# Designing a minibinder against thioredoxin

The target is thioredoxin from Flavobacteriales.

Target sequence: MIIDRIKENKPILINFYTSTCNICAVLNISLDKVKEEFNNQLDIEKINVDDDKVNTIHFDATFQIMGVPTLMLFQNNQLTWKYSGVLFPEDLIKQLKKYIK

Starting minibinder: SHLNAMREAAKGFAGMPPEEAARIIISNPEKFGLSDEDAEALAVYLITAEIVAERKQAGKPLDISEIEKEYLRRLNNQ

Structure prediction before any mutation:
Amino acid sequence: MIIDRIKENKPILINFYTSTCNICAVLNISLDKVKEEFNNQLDIEKINVDDDKVNTIHFDATFQIMGVPTLMLFQNNQLTWKYSGVLFPEDLIKQLKKYIK
Amino acid sequence: SHLNAMREAAKGFAGMPPEEAARIIISNPEKFGLSDEDAEALAVYLITAEIVAERKQAGKPLDISEIEKEYLRRLNNQ
């Protein structure tokens, strides 16, 4: 599933969210702009922490999800960046450009 | 949140080897007031926390795919 996709070389950004999280919707706007900016250089995935409990716990027990929303960037099967909260599009793109060339 | 509930539930098994606790929980979810999914999630938490602690102590990177495979191996006790 998503853990198997992390083993691939292509960078993957995972958004951990809930349906009842109002600020998670704001982050989706930023992620839409990230998708436009990085196109095929980055996969963007979403995990609803209430619906996909087992996968969520694998990530939480390993890397600690300190709340929602939380973003985790994986590159070459390693967590290279983690952020809990909302970043507006300009700031999120700026952060990701440090890791994705 | 579900994540906080899982952390609190895990404290109840701190005195037991995590693989043993995980197998008891998965085999008897109703005994602990858990759905099958919640029992599996708790088992993941218990065993994975031990794997992570061991890897950190050994100075090893946290490779989530390898950790997931090791979780399955320990759960099945091969």
């Amino acid at each position: 599933m998503i853990i198997d996709r992390i083993k691939e070389n292509k960078p993957i950004l995972i958004n951990f969210y809930t349906s009842t999280c109002n600020i998670c919707a704001v982050l989706n706007i930023s992620l839409d702009k990230v998708k436009e900016e990085f196109n095929n250089q980055l996969d963007i995935e979403k995990i609803n922490v209430d619906d996909d409990k087992v996968n969520t716990i694998h990530f939480d027990a390993t890397f600690q999800i300190m709340g929602v929303p939380t973003l985790m960037l994986f590159q070459n099967n390693q967590l290279t960046w983690k952020y809990s909260g909302v970043l507006f599009p300009e700031d999120l793109i700026k952060q990701l450009k440090k890791y994705i060339k | 949140s579900h994540l906080n509930a899982m952390r609190e539930a895990a404290k109840g098994f701190a005195g037991m080897p995590p693989e043993e606790a995980a197998r008891i929980i998965i085999s008897n979810p109703e005994k602990f007031g858990l759905s099958d999914e919640d029992a599996e999630a708790l088992a993941v938490y218990l065993i994975t926390a031990e794997i992570v602690a061991e890897r950190k102590q050994a100075g090893k990177p946290l490779d989530i795919s390898e950790i997931e495979k090791e979780y399955l191996r320990r759960l099945n006790n091969q």

All structures and binding outcomes here are model predictions, and experiments might show something different.

## 1. S1→N and L3→I

What do S1→N and L3→I do at the binder's N-terminus?

The candidate is predicted to bind better than the start. In helix 1, binder I3 keeps leucine's contacts with target D60 and I65 and adds V49 and T56, while N1 just grazes target D50. Isoleucine's branching may fit this patch better, though neither mutation is tested alone. Both enter the running best.

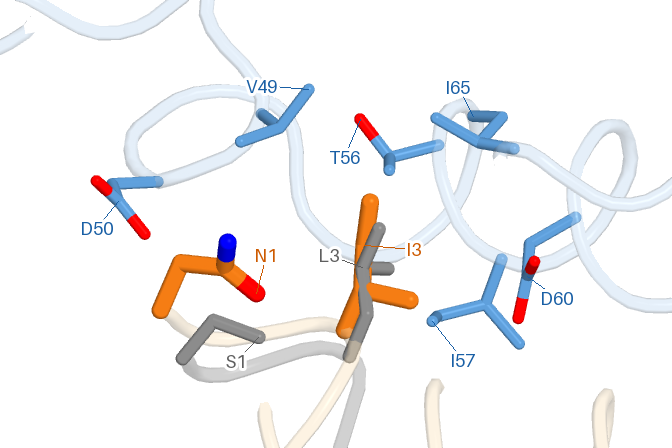
L3→I and S1→N, with old side chains gray, new ones orange, and target V49, D50, T56, I57, D60 and I65 blue. Throughout, dashed lines are the polar contacts of just the one model drawn; the text follows the consensus of the predictions, so the two can differ.

## 2. A41→V and P61→L

How does A41→V in helix 3 fare alongside the loop mutation P61→L?

The pair ranks worse and is dropped. Valine meets target K53, V54 and I57 as alanine did, and L61 rests more fully on target Q78. Binder Y45 gains target A61, but binder M6 loses target I57, perhaps because the bulkier valine shifts the fit.

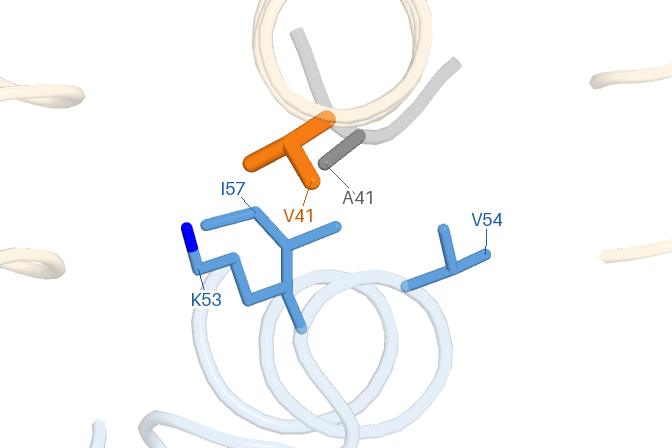
A41→V beside target K53, V54 and I57.

## 3. D38→E and Y71→F

What follows from D38→E in helix 3 and Y71→F in helix 4?

This candidate falls far behind in the prediction and is discarded. In the running best, D38 forms a salt bridge with target K53, and Y71 lies against target H58. The variant cannot be placed reliably, so contacts cannot show whether the longer acid or the missing hydroxyl matters.

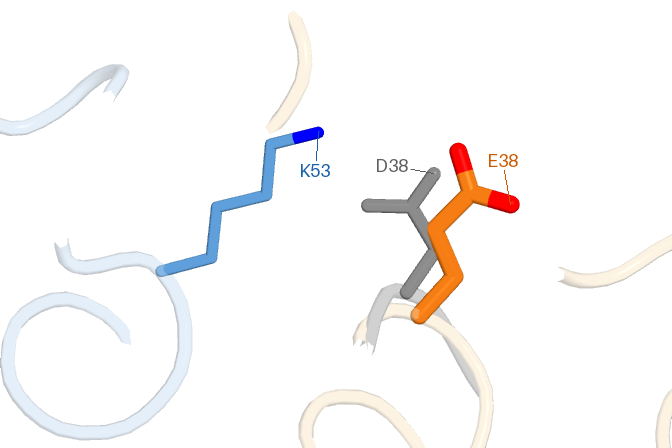
D38→E with target K53.

## 4. E37→I

What happens with E37→I alone, in helix 3?

It outperforms the running best in silico and is kept. Isoleucine gives up glutamate's hydrogen bond to the backbone of target K53 but still leans on that residue, while binder A41 loses touch with it. A nonpolar side chain may suit the lysine's hydrocarbon stem.

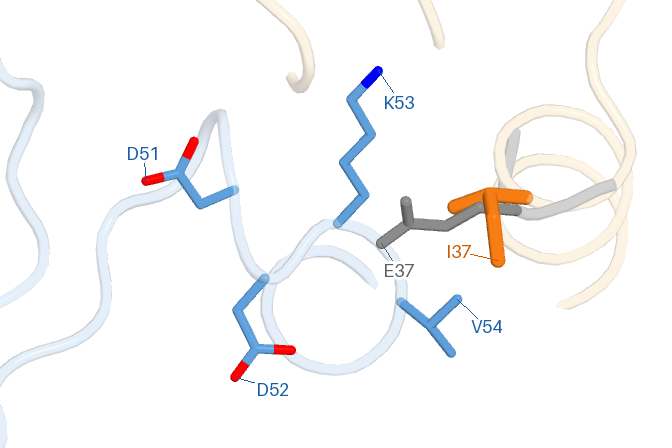
E37→I near target D51, D52, K53 and V54.

## 5. V52→L and E68→V

Where do V52→L in helix 3 and E68→V in helix 4 leave the design?

It is predicted to bind worse, so neither stays. The positions keep their respective target partners, T62 and H58. Binder I37 gains target I57, and Y45 gains a hydrogen bond to target D60. However, binder H2 loses its hydrogen bonds to target D50 and K53, which may outweigh those gains.

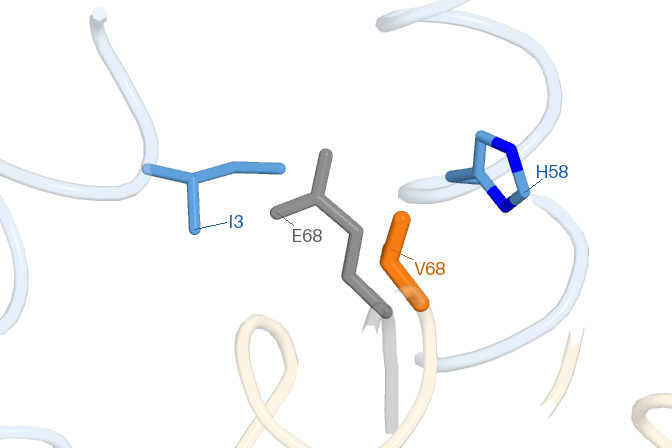
E68→V beside target I3 and H58.

## 6. S65→P

How does helix 4 take S65→P?

The candidate ranks far worse, and serine stays. S65 rests against target K7, whereas the proline variant has no dependable binding arrangement. Proline's rigid ring and missing backbone NH may disturb the helix beside binder I64.

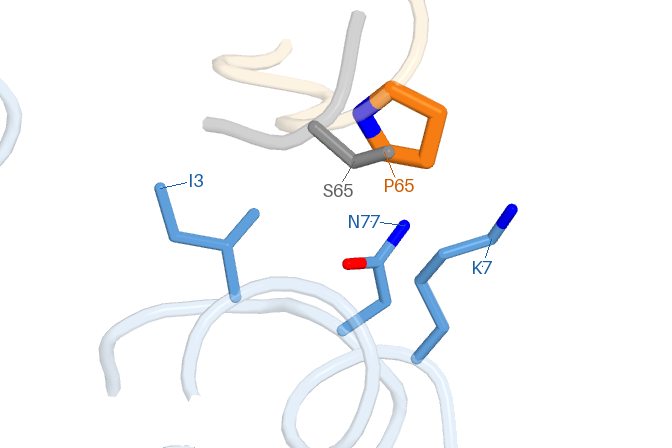
S65→P laid onto the earlier design's pose, with target I3, K7 and N77.

## 7. A49→K and E68→A

What comes of A49→K in helix 3 with E68→A in helix 4?

The pair comes out ahead in the prediction and is carried forward. K49 brushes target A61, where alanine had no steady contact, and position 68 now only skims target H58. These contacts do not explain the gain. Charge might contribute, since E68 sits near target D4 in the starting design, but the losing candidate with E68→V also removes that acid.

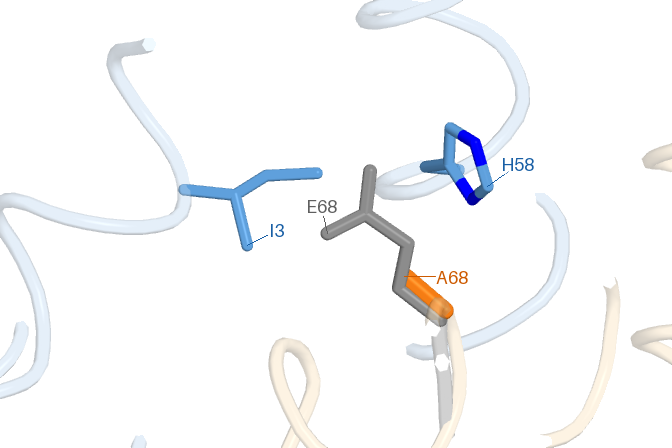
E68→A beside target I3 and H58.

## 8. A41→L and I67→N

What about A41→L in helix 3 and I67→N in helix 4?

Predicted binding is far worse, and both are rejected. A41 sits against target I57 and I67 grazes target T62, but the variant's position is uncertain. Crowding at position 41 would agree with the valine result, though the polar asparagine could also cost something.

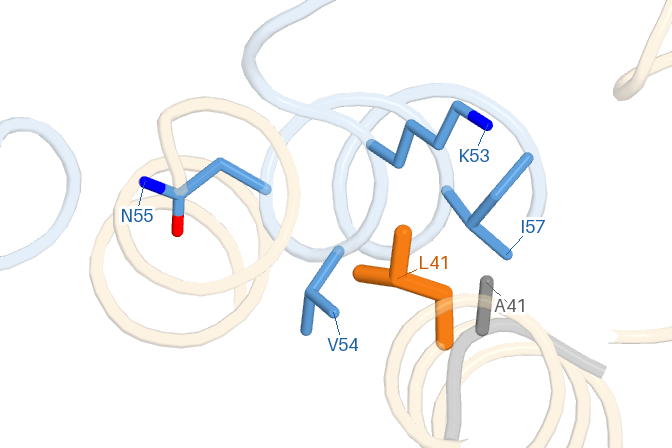
A41→L laid onto the earlier design's pose, with target K53, V54, N55 and I57.

## 9. D38→K

What does reversing a helix 3 charge with D38→K do?

The candidate ranks about the same, and the running best keeps D38. Its salt bridge to target K53 gives way to simple packing, which suggests that this ion pair contributes little.

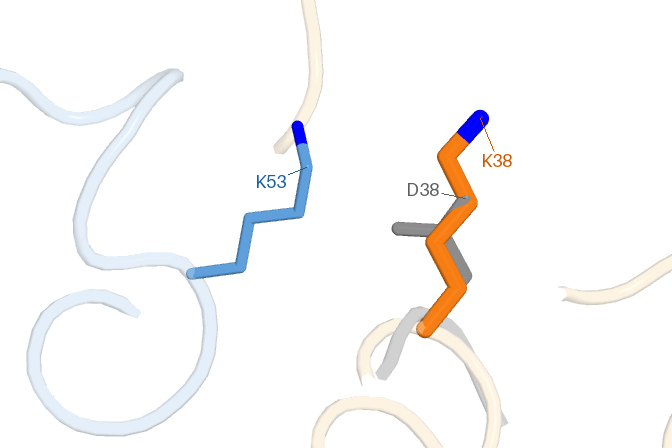
D38→K with target K53.

## 10. Y45→M and V52→Y

How do Y45→M and V52→Y fare together in helix 3?

They underperform badly in silico and are dropped. M45 still meets target I57, Y52 still meets target T62, and binder S65 gains a hydrogen bond to target K7. The contacts leave so large a loss unexplained.

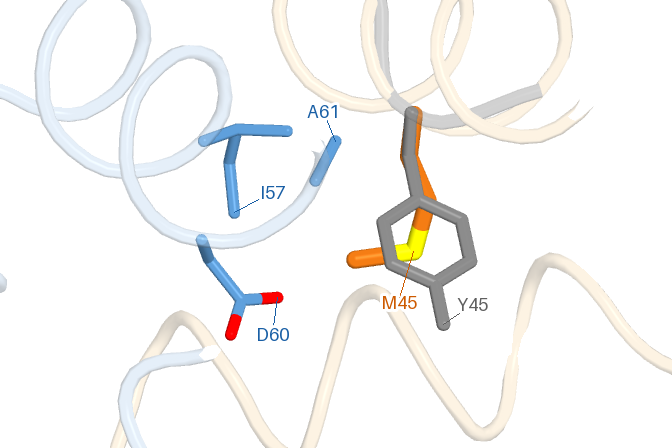
Y45→M near target I57, D60 and A61.

## 11. D63→N

What changes with D63→N in the loop before helix 4?

The prediction is about level, so D63 remains. A hydrogen bond to target N77 becomes a packing contact, and binder A41 gains target V54. Neither the charge nor that bond appears essential.

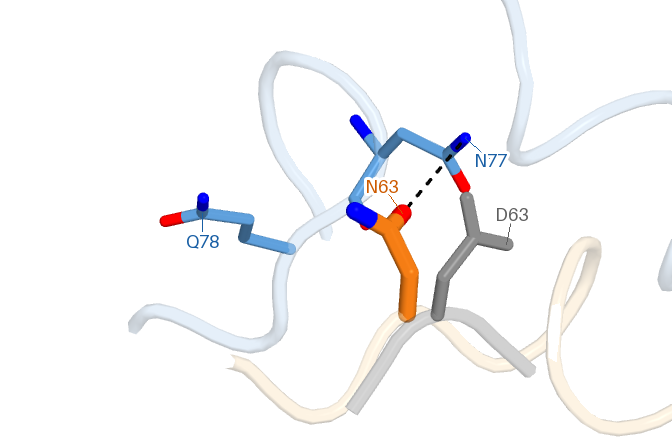
D63→N beside target N77 and Q78.

## 12. I37→L and I64→F

How do I37→L in helix 3 and I64→F in helix 4 compare with the running best?

They rank worse, and both isoleucines stay. L37 leaves target K53 and only brushes V54. F64 keeps target I3, I6, H58, F59 and F63 and adds T62, while binder S65 gains a hydrogen bond to target N77. The ring may fit this hydrophobic patch less well, or the loss at position 37 may dominate.

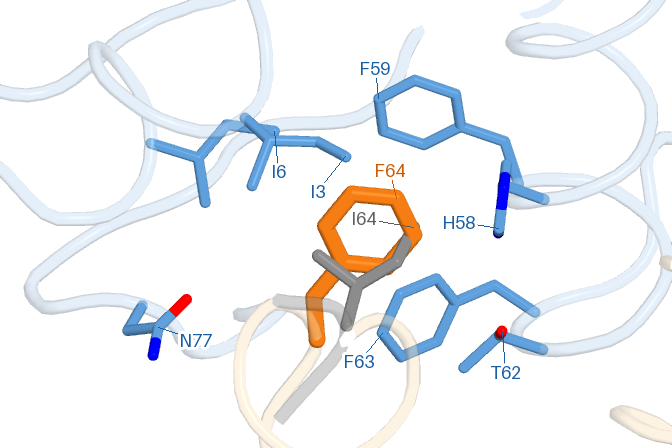
I64→F among target I3, I6, H58, F59, T62, F63 and N77.

## 13. E40→Y and Y45→F

What results from E40→Y and Y45→F in helix 3?

The candidate comes out behind in the prediction and is set aside. Y40 keeps target V54, F45 adds target A61 to I57, and helix 4 engages target H58 more. Yet binder I37 loses target K53, and A41 and V44 lose target I57, suggesting that helix 3 sits less snugly.

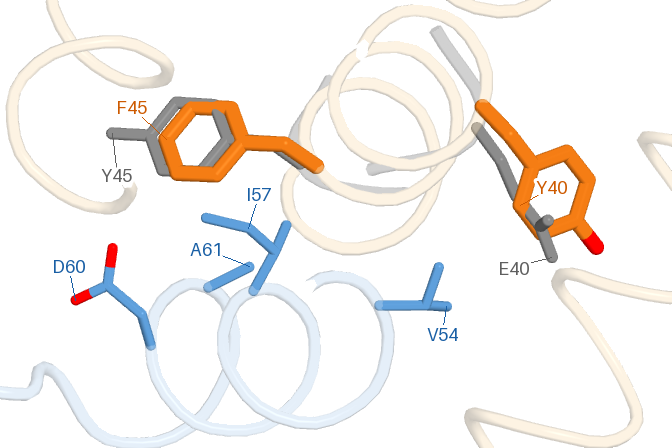
Y45→F and E40→Y with target V54, I57, D60 and A61.

## 14. R7→I

What is the effect of R7→I in helix 1?

The design is predicted to bind worse, so arginine stays. R7 makes a salt bridge with target D60 and a hydrogen bond to the backbone of target I65, while the shorter, nonpolar isoleucine finds no lasting partner. Binder H2 also loses its hydrogen bonds to target D50 and K53, so R7 probably helps anchor the helix.

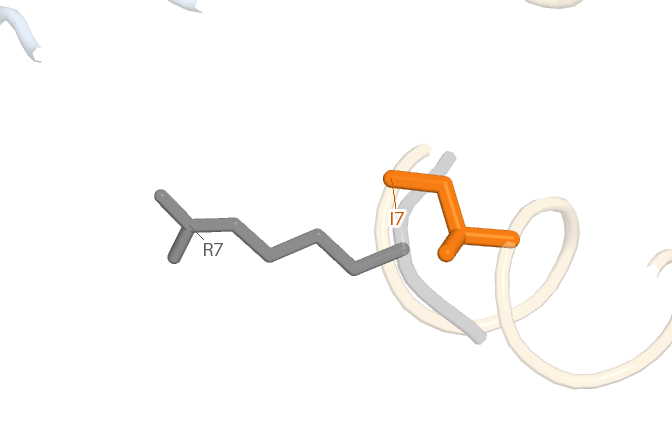
R7→I, with the old binder laid onto the new pose and no target residue close enough to draw.

## 15. H2→I and I3→L

How does helix 1 respond to H2→I with I3→L?

Predicted binding is about unchanged, and neither is adopted. I2 retains the backbone hydrogen bond to target D50, loses the bond to K53 and picks up V49. L3 trades target V49 and T56 for D60. The mutations may offset each other, since V49 stays covered.

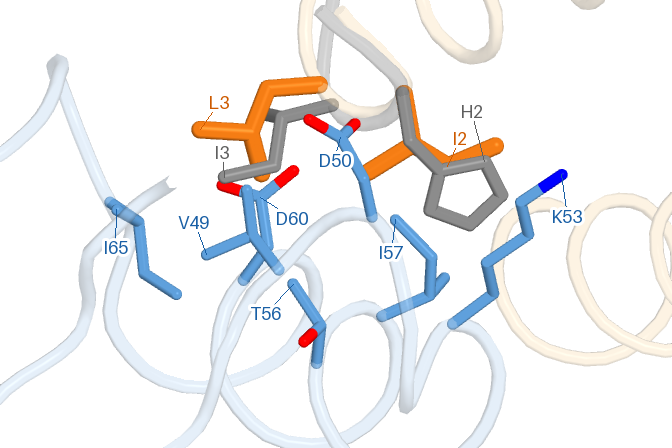
H2→I and I3→L with target V49, D50, K53, T56, I57, D60 and I65.

## 16. A41→F and D63→M

Where does A41→F in helix 3 rank when paired with the loop mutation D63→M?

It ranks far worse, leaving the running best in place. F41 still touches target I57, and M63 meets target N77 without a hydrogen bond. Binder H2 loses target I57 and its hydrogen bonds to D50 and K53. Because D63→N is tolerated, bulk at position 41 is the likelier cause.

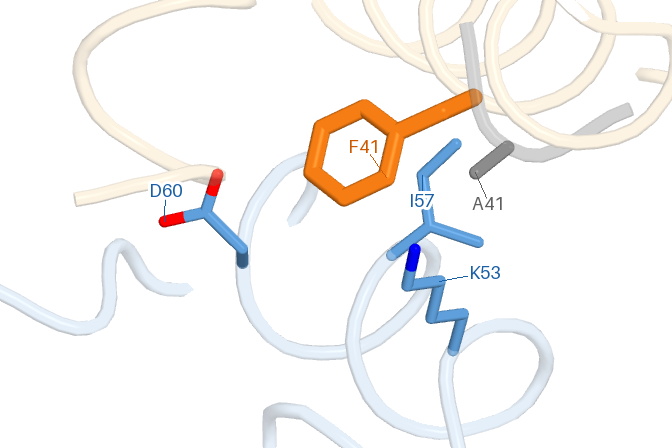
A41→F near target K53, I57 and D60.

## 17. S65→A

What does S65→A do in helix 4?

It roughly ties in silico, and S65 is retained. Alanine rests on target K7 just as serine does, so the hydroxyl seems dispensable and the earlier loss probably reflects proline's geometry.

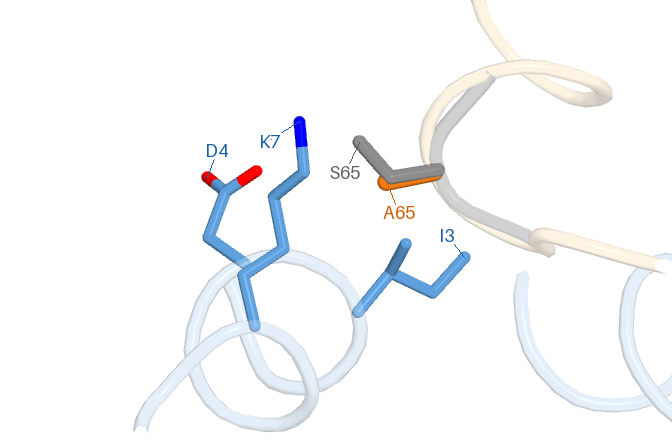
S65→A beside target I3, D4 and K7.

## 18. K49→F and Y71→E

What happens with K49→F in helix 3 and Y71→E in helix 4?

The candidate is predicted to bind far worse and is discarded. K49 only brushes target A61, while Y71 lies against target H58. Losing that aromatic contact is a plausible cause, but the variant has no trustworthy placement to confirm it.

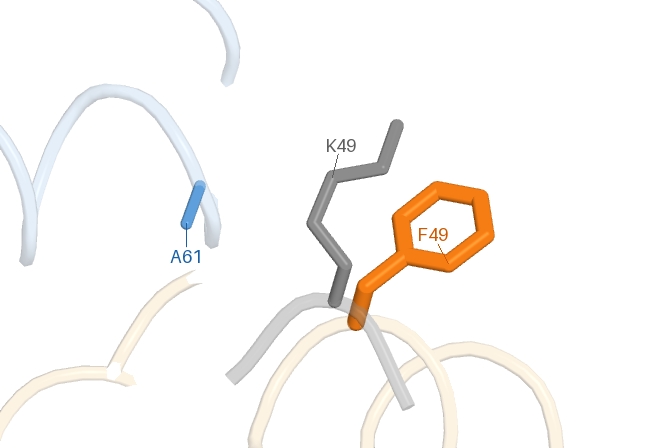
K49→F laid onto the earlier design's pose, with target A61.

## What does this target want from a binder?

Candidate 7 is the best overall and ranks far better than the start, carrying S1→N, L3→I, E37→I, A49→K and E68→A.

Final minibinder: NHINAMREAAKGFAGMPPEEAARIIISNPEKFGLSDIDAEALAVYLITKEIVAERKQAGKPLDISEIAKEYLRRLNNQ

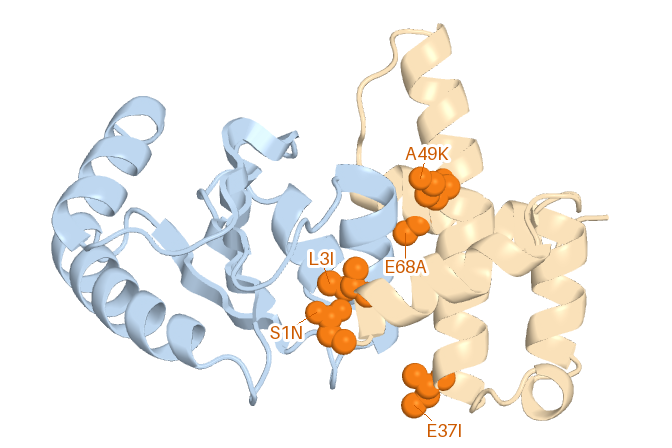
The final complex, with the target pale blue, the binder pale orange and side chains that differ from the start as orange spheres.

Its confidently predicted interface spans helices 1, 3 and 4. In helix 1, the predictions favor arginine at position 7, facing target D60, and a nonpolar side chain at position 2 or 3 covering target V49. In helix 3, they favor isoleucine over glutamate at 37, against target K53, and a small alanine at 41, which joins V44 and Y45 around target I57. In helix 4, the best design keeps I64 on the target's hydrophobic patch and Y71 on target H58.

The predictions tolerate lysine at binder position 38, asparagine at 63 and alanine at 65, but disfavor proline at 65 and isoleucine at 7. They also argue against larger residues at 41, 52 or 64 and against replacing Y45 or Y71, although that evidence comes only from paired mutations.